Q: The target is a DUF4174 domain-containing protein from Mariniradius.

Target sequence: MQWKNRVVVYFPEKGKSLEAKGLEEEMAELKLVWFNLDNDLKTNYPKPIHPDFVHSLKGKFDDVSPGSWVLLGLDGGIKLSGRGDPDWKLIFSTINSMPMRRAETKREIYF

Starting antibody Fv, numbered sequentially along each chain: VH: EVQLVQSGAEVKKPGASVKVSCKASGYSFTAYFVYWVRQAPGQGLEWIGEISFYQVSRNFNEKFKSRATLTVDTSTSTAYLELSSLRSEDTAVYYCARFIVGDYWGQGTLVTVSS VL: DIQMTQSPSSLSASVGDRVTITCKASQNIDKYVAWFQQKPGKAPKGLIRSASRLESGVPSRFSGSGSGTDFTLTISSLQPEDFATYYCQQKYKIPHTFGQGTKVEIK

Modelled complex:
Amino acid sequence: MQWKNRVVVYFPEKGKSLEAKGLEEEMAELKLVWFNLDNDLKTNYPKPIHPDFVHSLKGKFDDVSPGSWVLLGLDGGIKLSGRGDPDWKLIFSTINSMPMRRAETKREIYF
Amino acid sequence: EVQLVQSGAEVKKPGASVKVSCKASGYSFTAYFVYWVRQAPGQGLEWIGEISFYQVSRNFNEKFKSRATLTVDTSTSTAYLELSSLRSEDTAVYYCARFIVGDYWGQGTLVTVSS
Amino acid sequence: DIQMTQSPSSLSASVGDRVTITCKASQNIDKYVAWFQQKPGKAPKGLIRSASRLESGVPSRFSGSGSGTDFTLTISSLQPEDFATYYCQQKYKIPHTFGQGTKVEIK
């Protein structure tokens, strides 16, 4: 299955949740979705999430402790990891430096 | 193949500093945590601290916080541990390791502190 | 800091024996335990992550179990190359502390 989005996976500490208010337009432009892997899954992905996908994600990152996050590129590979709340400024700048993102922006200019 | 290759053994006098390098290959260096562990002769493993390149996040065991400095050089894919104000009890093998989706270890660097 | 207490500190066993090493955490750490093997003069090598997940290339005679505070590493049929010291490590909370180690000697 091919990635169609860049993905931030957040592993929350007890009593905390992902903060992404006011970033919806930037995330849409970057094809960026986030998953808050709490007991109650939260996401900005607009469609229903198959339980197998959530299970696969938790299994792949089974050694990532609470209070951490990872950024996955379009190829599903880890591009960043960090602790604490996701650093959205850093995440956006990292995505904008990627070859696939530059190709997207270039195509939008050449029409 | 993930590899972490550390710098060679060091002999230091009390009060000096040492800087151990850890050169990474076989993975995207800037995407993962690097952490440091030491092992005094005949003793167990002691976690020193960790660093994440892009977040510039440095987290330490409180025991080392005042004397340890963790840095990275992305141009050479190399992490560094610097330990200052050395004492004889700092004599140990120092390891670097990569974390997330398993652990990978460097070969170790013996640091001997003697007067 | 979370303390990790291993039992036993050392053991002697024969080739073919089932060996069990335990690790107890001072607080609930869910499944965030790794197990390592270290041979004399060598760096530690990862065996198990997330309490029970076997690392790539590790023989299937190794297994891990447990959650919460009580964790177990099992070697189902001890081999001569399994002579080593074994460590657990919690990855739940910084600092990521190790157990004191268990030395396994072959009779």
């Amino acid at each position: 299955m091919q990635w169609k989005n860049r993905v931030v996976v957040y592993f929350p500490e007890k009593g905390k949740s992902l903060e992404a208010k006011g970033l919806e337009e930037e995330m849409a432009e970057l094809k960026l979705v986030w998953f808050n892997l709490d007991n109650d899954l939260k996401t900005n992905y607009p469609k229903p999430i198959h339980p197998d996908f959530v299970h696969s994600l938790k299994g792949k990152f089974d050694d990532v402790s609470p209070g951490s996050w990872v950024l996955l590129g379009l190829d599903g590979g880890i591009k960043l990891s960090g602790r604490g709340d996701p650093d959205w400024k850093l995440i956006f700048s990292t995505i904008n430096s990627m070859p696939m993102r530059r190709a997207e922006t270039k195509r939008e200019i050449y029409f | 193949e993930v590899q972490l290759v550390q710098s060679g053994a060091e002999v230091k006098k009390p009060g000096a500093s040492v800087k151990v390098s850890c050169k990474a290959s076989g993975y995207s260096f800037t995407a993962y945590f690097v952490y440091w562990v030491r092992q005094a002769p005949g003793q167990g493993l002691e976690w020193i601290g960790e660093i994440s390149f892009y977040q510039v996040s440095r987290n330490f065991n409180e025991k080392f916080k005042s004397r340890a400095t963790l840095t990275v050089d992305t141009s050479t894919s190399t992490a560094y541990l610097e330990l200052s104000s050395l004492r004889s009890e700092d004599t140990a093998v120092y390891y670097c390791a990569r974390f997330i989706v398993g652990d990978y270890w460097g070969q170790g660097t013996l640091v001997t502190v003697s007067s | 800091d979370i303390q990790m207490t291993q039992s036993p500190s050392s053991l002697s066993a024969s080739v073919g024996d089932r060996v069990t090493i335990t690790c107890k955490a001072s607080q609930n750490i869910d499944k965030y335990v790794a197990w390592f093997q270290q041979k004399p003069g060598k760096a530690p090598k990862g065996l198990i992550r997330s309490a029970s997940r076997l690392e790539s290339g590790v023989p299937s005679r190794f297994s891990g179990s447990g959650s919460g505070t009580d964790f177990t590493l099992t070697i189902s049929s001890l081999q001569p190359e399994d002579f080593a010291t074994y460590y657990c490590q919690q990855k739940y909370k910084i600092p990521h502390t190790f157990g004191q180690g268990t030395k396994v000697e072959i009779k």

A: Every structure and outcome here comes from computed predictions of the interface, with no affinity measured.

Q: The first trial combines heavy-chain E50W/V101N with light-chain I94W. What happens?

A: Heavy-chain E50 forms a salt bridge with target R83, which light-chain I94 only grazes. Heavy-chain V101 rests against target F61 and hydrogen-bonds through its backbone to target D63.

Predicted binding is far weaker, so the start remains the working design. The pose shifts, and both tryptophans merely brush target S81. Heavy-chain N101 keeps the backbone bond but trades target F61 for G59 and K60, while heavy-chain A31 loses its packing against target I78 and K79. Replacing a charge pair with bulky rings may push the antibody out of position.

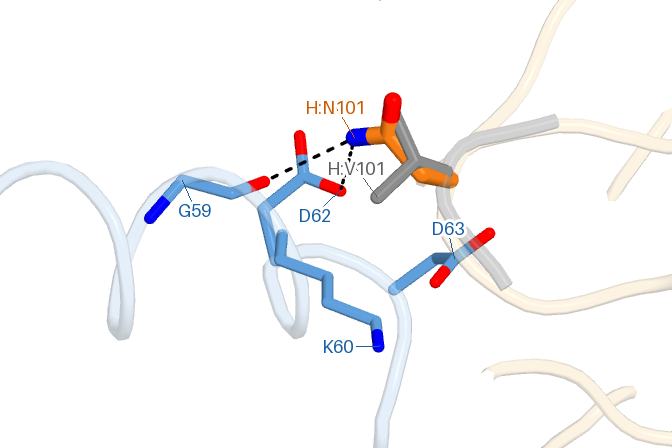
Heavy-chain V101N near target G59, K60, D62 and D63, with the old binder laid onto the new pose, the old side chain gray, the new one orange and target residues blue. Only one of the repeated predictions is pictured each time, with dashes for its possible hydrogen bonds; the description keeps to bonds found in a majority of the models.

Q: What about heavy-chain Y32G with light-chain S50V?

A: Heavy-chain Y32 lies against target I78. Light-chain S50 touches target D62 and hydrogen-bonds to its backbone.

This variant scores below the working design. The glycine loses target I78, and the valine touches target D62 and D63 without the hydrogen bond. Neighboring contacts with target D62, D63 and V64 also disappear. Removing either the aromatic surface or the serine hydroxyl could be responsible.

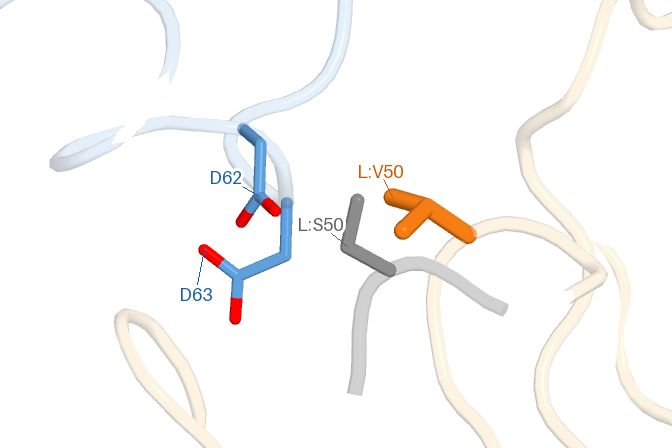
Light-chain S50V beside target D62 and D63.

Q: How does light-chain Y32E/Y92F fare?

A: Light-chain Y32 covers target V64, S65 and P66, and light-chain Y92 also meets that proline.

The pair is expected to reduce affinity sharply, and no reliable pose emerges. Aromatic rings sit well against proline, which phenylalanine could still do. Glutamate removes a ring and brings negative charge toward an acidic loop, making it the likelier cause, though the trial does not separate the two.

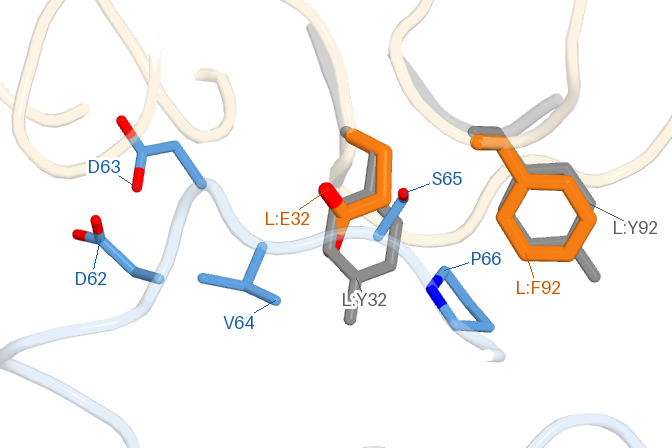
Light-chain Y32E/Y92F with the target loop from D62 to P66.

Q: And light-chain Y32D/R49I?

A: This replaces the same tyrosine over target V64 to P66, along with a framework arginine that forms a salt bridge with target D62 and touches D63.

Predicted binding is greatly reduced, and the complex is too uncertain to read new contacts from. Adding an acid while removing a positive charge probably suits those target aspartates poorly.

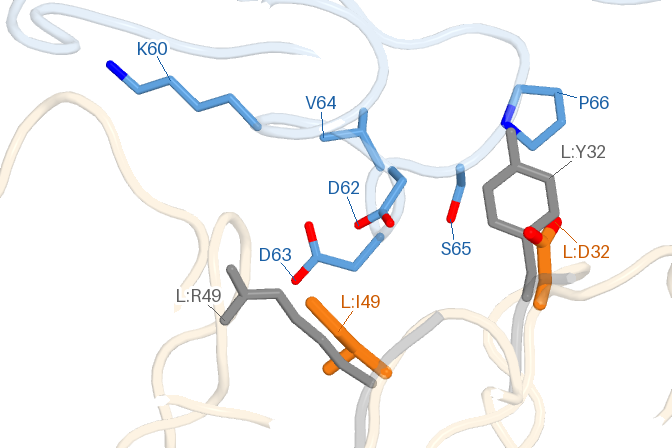
Light-chain Y32D/R49I with target K60 and D62 through P66.

Q: What does heavy-chain F33Y/Q55P do?

A: Heavy-chain F33 lies along the target strand at S81, G82 and R83, whereas heavy-chain Q55 has no lasting contact.

The variant is predicted to bind more weakly. The tyrosine keeps the packing and adds a hydrogen bond to the backbone of target G82, and the proline makes no consistent contact. These contacts do not explain the decline, although proline might strain its own loop.

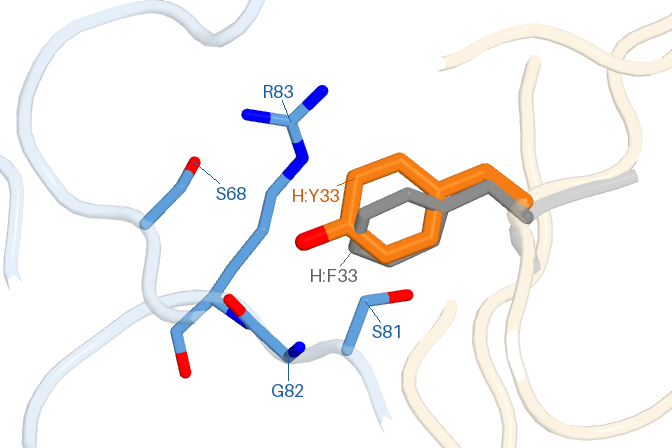
Heavy-chain F33Y near target S68, S81, G82 and R83.

Q: What comes of heavy-chain Y54D with light-chain Y32H/S50P?

A: Heavy-chain Y54 leans on target L90. Light-chain Y32 spans target V64 to P66, and light-chain S50 bonds to the backbone of target D62.

Predicted binding is weaker. The aspartate hardly reaches target L90, the histidine retains only target P66, and the proline touches target D62 and D63 without a hydrogen bond. Target D63 gains a salt bridge with light-chain R49 but loses heavy-chain F99 and its bonds to the backbone of heavy-chain V101 and G102. The scattered losses appear to outweigh the new charge pair.

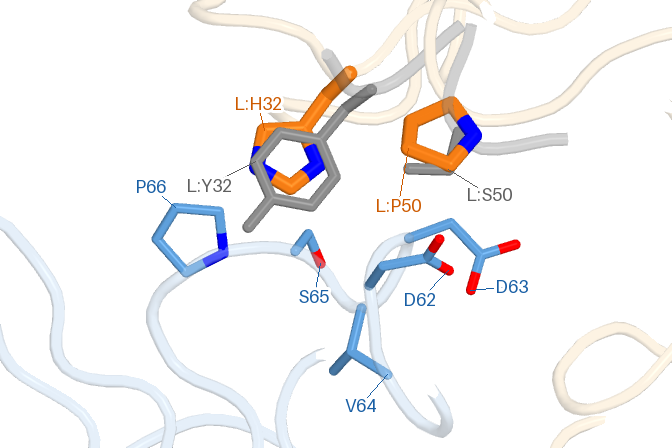
Light-chain Y32H/S50P alongside target D62 through P66.

Q: How about heavy-chain Q55I with light-chain R53Y?

A: Heavy-chain Q55 has no regular partner on the target. Light-chain R53 makes a salt bridge with target D62 and a hydrogen bond to the backbone of target G59.

These mutations are expected to reduce affinity. The isoleucine finds no partner either, and the tyrosine only skims target D62. Losing the arginine's charge and hydrogen bond is the most plausible explanation.

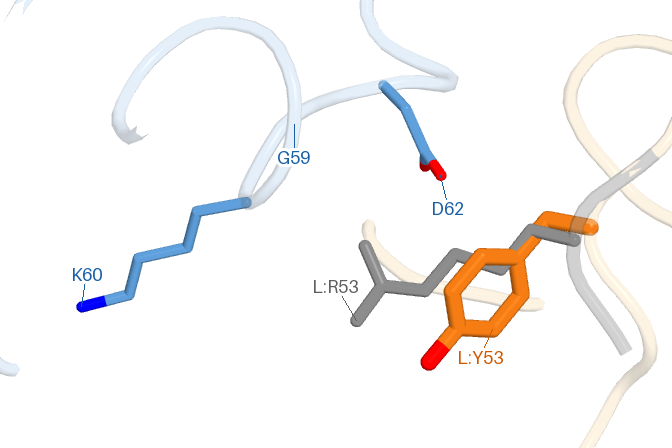
Light-chain R53Y with target G59, K60 and D62.

Q: What happens with heavy-chain A31G/Q55S?

A: Heavy-chain A31 sits against target I78 and K79, with its backbone hydrogen-bonded to target S81. Heavy-chain Q55 makes no persistent contact.

Predicted binding is improved, and this becomes the working design. The glycine gives up the packing but retains a backbone bond to target S81, while heavy-chain T30 gains a hydrogen bond to the backbone of target K79. Glycine may let the loop settle along the target strand. The serine has no lasting contact, but could contribute indirectly.

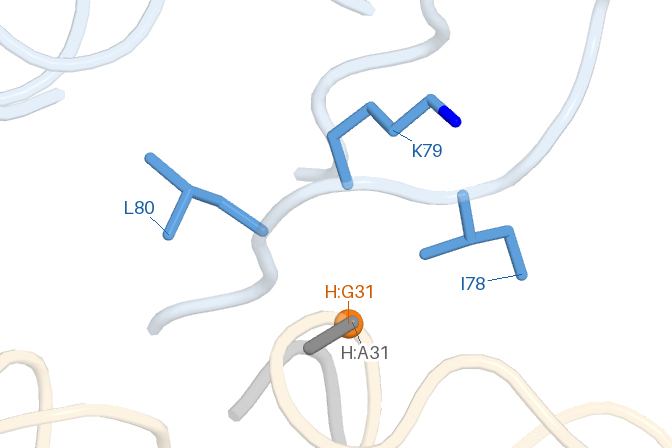
Heavy-chain A31G beside target I78, K79 and L80.

Q: From there, what does heavy-chain F53T with light-chain I94L do?

A: In this working design, heavy-chain F53 contacts target L80 and light-chain I94 contacts target R83.

Predicted binding is essentially unchanged, so the pair is not adopted. The threonine loses target L80 and the leucine only grazes target R83, but heavy-chain Y54 regains contact with target L90, perhaps compensating.

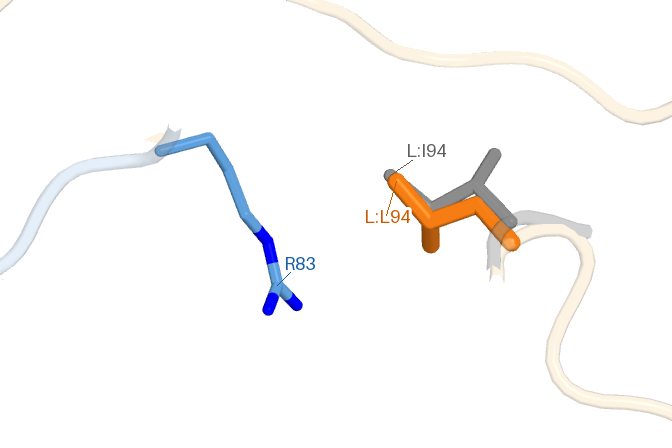
Light-chain I94L next to target R83.

Q: And heavy-chain G31I with light-chain Y32D?

A: The backbone of heavy-chain G31 bonds to target S81, and light-chain Y32 now covers target D63 through P66.

The variant scores far below the working design and has no dependable pose. A branched side chain might crowd the target strand, while aspartate again replaces a ring with negative charge beside the acidic loop.

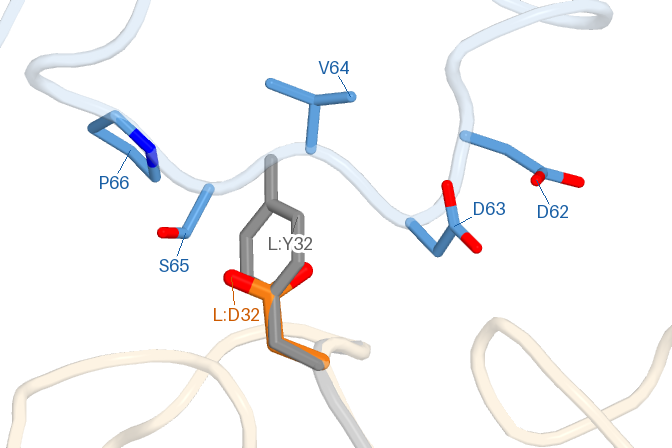
Light-chain Y32D with target D63 through P66 and neighboring D62, the variant laid onto the earlier design's pose.

Q: What is the effect of heavy-chain Y32N/E50T?

A: The tyrosine rests on target I78, and the glutamate pairs with target R83.

Predicted binding is much weaker, and the antibody cannot be placed with confidence. Shorter, neutral polar side chains probably replace neither the hydrophobic contact nor the salt bridge.

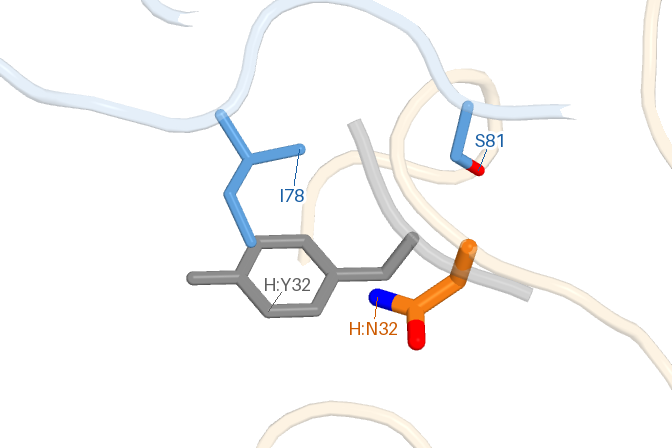
Heavy-chain Y32N near target I78 and S81.

Q: How does heavy-chain E50H with light-chain R49Y turn out?

A: Both original residues form salt bridges, the glutamate with target R83 and the arginine with target D62. The arginine also touches target D63.

A large reduction in affinity is expected. No trustworthy pose is available, but removing complementary charges from both antibody chains plausibly loosens two anchors at once.

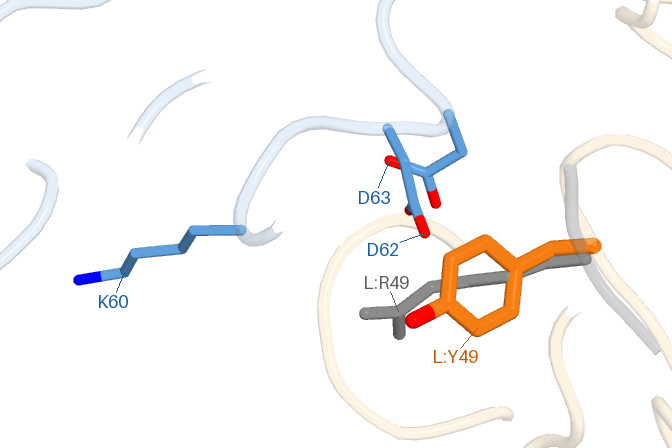
Light-chain R49Y near target K60, D62 and D63, the variant laid onto the earlier design's pose.

Q: What about heavy-chain F99Y/I100P with light-chain I94L?

A: Heavy-chain F99 touches target D63, heavy-chain I100 touches target V64, and light-chain I94 touches target R83.

This variant is predicted to bind more tightly, and all three mutations enter the working design. The tyrosine keeps its packing and adds hydrogen bonds to the backbone of target D63 and S65 and to the S65 side chain. The proline still meets target V64, while the leucine only brushes target R83. Elsewhere, heavy-chain F53 reaches target L90, light-chain R49 bonds to the backbone of target K60, and light-chain Y32 loses target D63.

The new hydroxyl seems well placed among the loop's polar groups, and proline may stiffen CDR-H3, though neither effect is isolated.

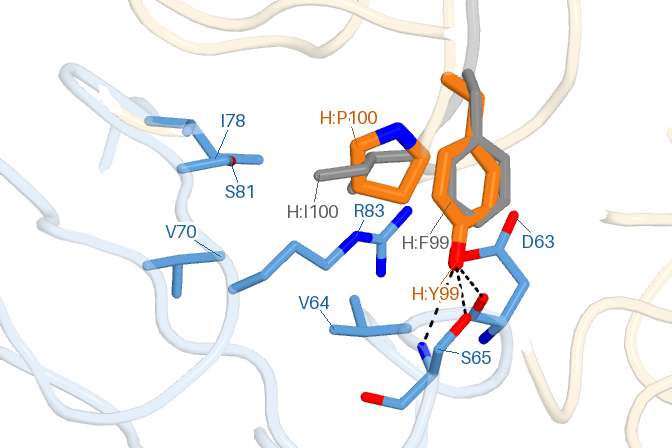
Heavy-chain F99Y/I100P among target D63, V64, S65, V70, I78, S81 and R83.

Q: What follows from heavy-chain G31L with light-chain Y32W/L94M?

A: Heavy-chain G31 now pairs backbone to backbone with target K79 and S81. Light-chain Y32 lies on target S65 and P66, and light-chain L94 scarcely meets target R83.

Predicted binding is far weaker, with no credible pose, so the working design stays. Leucine may obstruct the close backbone pairing, and tryptophan may be too large for the tyrosine's place.

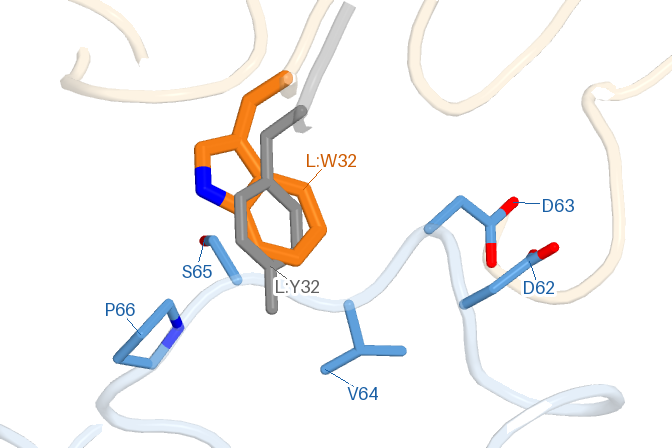
Light-chain Y32W beside target D62 through P66.

Q: And heavy-chain F53T/Y54K?

A: Heavy-chain F53 contacts target L80 and L90, and heavy-chain Y54 also leans on target L90.

The variant scores above the working design and replaces it. The threonine has no lasting contact, while the lysine lies against both leucines. Its long carbon chain can supply hydrophobic contact while leaving the charged tip in water. The earlier trial containing heavy-chain F53T scores about level, which hints that the lysine matters, perhaps with room provided by its smaller neighbor.

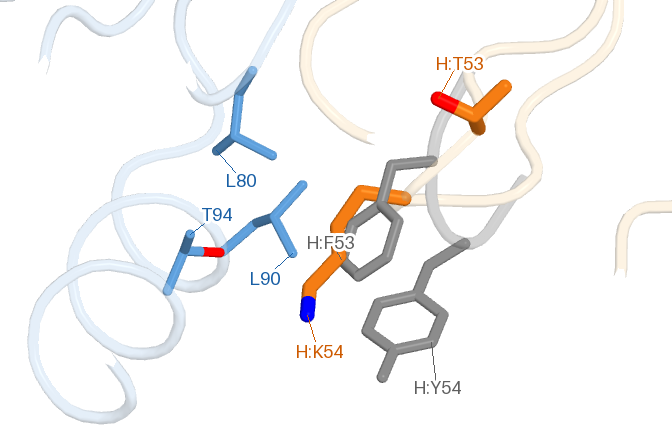
Heavy-chain F53T/Y54K with target L80, L90 and T94.

Q: Which design comes out best overall?

A: It carries heavy-chain A31G/F53T/Y54K/Q55S/F99Y/I100P and light-chain I94L. Its predicted binding is far stronger than the start's, and its interface is modelled with confidence.

Final sequence: VH: EVQLVQSGAEVKKPGASVKVSCKASGYSFTGYFVYWVRQAPGQGLEWIGEISTKSVSRNFNEKFKSRATLTVDTSTSTAYLELSSLRSEDTAVYYCARYPVGDYWGQGTLVTVSS VL: DIQMTQSPSSLSASVGDRVTITCKASQNIDKYVAWFQQKPGKAPKGLIRSASRLESGVPSRFSGSGSGTDFTLTISSLQPEDFATYYCQQKYKLPHTFGQGTKVEIK

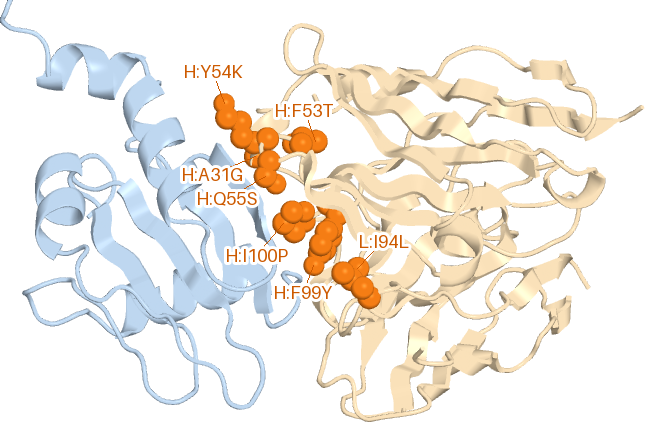
The whole final complex, with the target pale blue, the binder pale orange and side chains that differ from the start as orange spheres.

Q: What does this target want from a binder?

A: Every trial combines mutations, so individual preferences are inferences. Along the target's I78 to R83 stretch, the predictions favor a small residue at heavy-chain 31 for backbone pairing, aromatics at heavy-chain 32 and 33, and glutamate at heavy-chain 50 opposite target R83. Target L80 and L90 suit a side chain with a long nonpolar stem at heavy-chain 54, beside a smaller one at 53.

Around the target's D62 to P66 loop, they favor arginines at light-chain 49 and 53, a small hydrogen-bond donor at light-chain 50, and tyrosines at light-chain 32 and 92 against target P66. Heavy-chain Y99 bonds into this loop next to heavy-chain P100, while the backbone of heavy-chain 101 and 102 holds target D63.

The predictions disfavor variants that break the salt bridges, put bulk at heavy-chain 31, or replace light-chain Y32, especially with an acid or tryptophan. An extra hydrogen bond or salt bridge does not guarantee stronger predicted binding, and the gains come with the anchors on both strand and loop intact.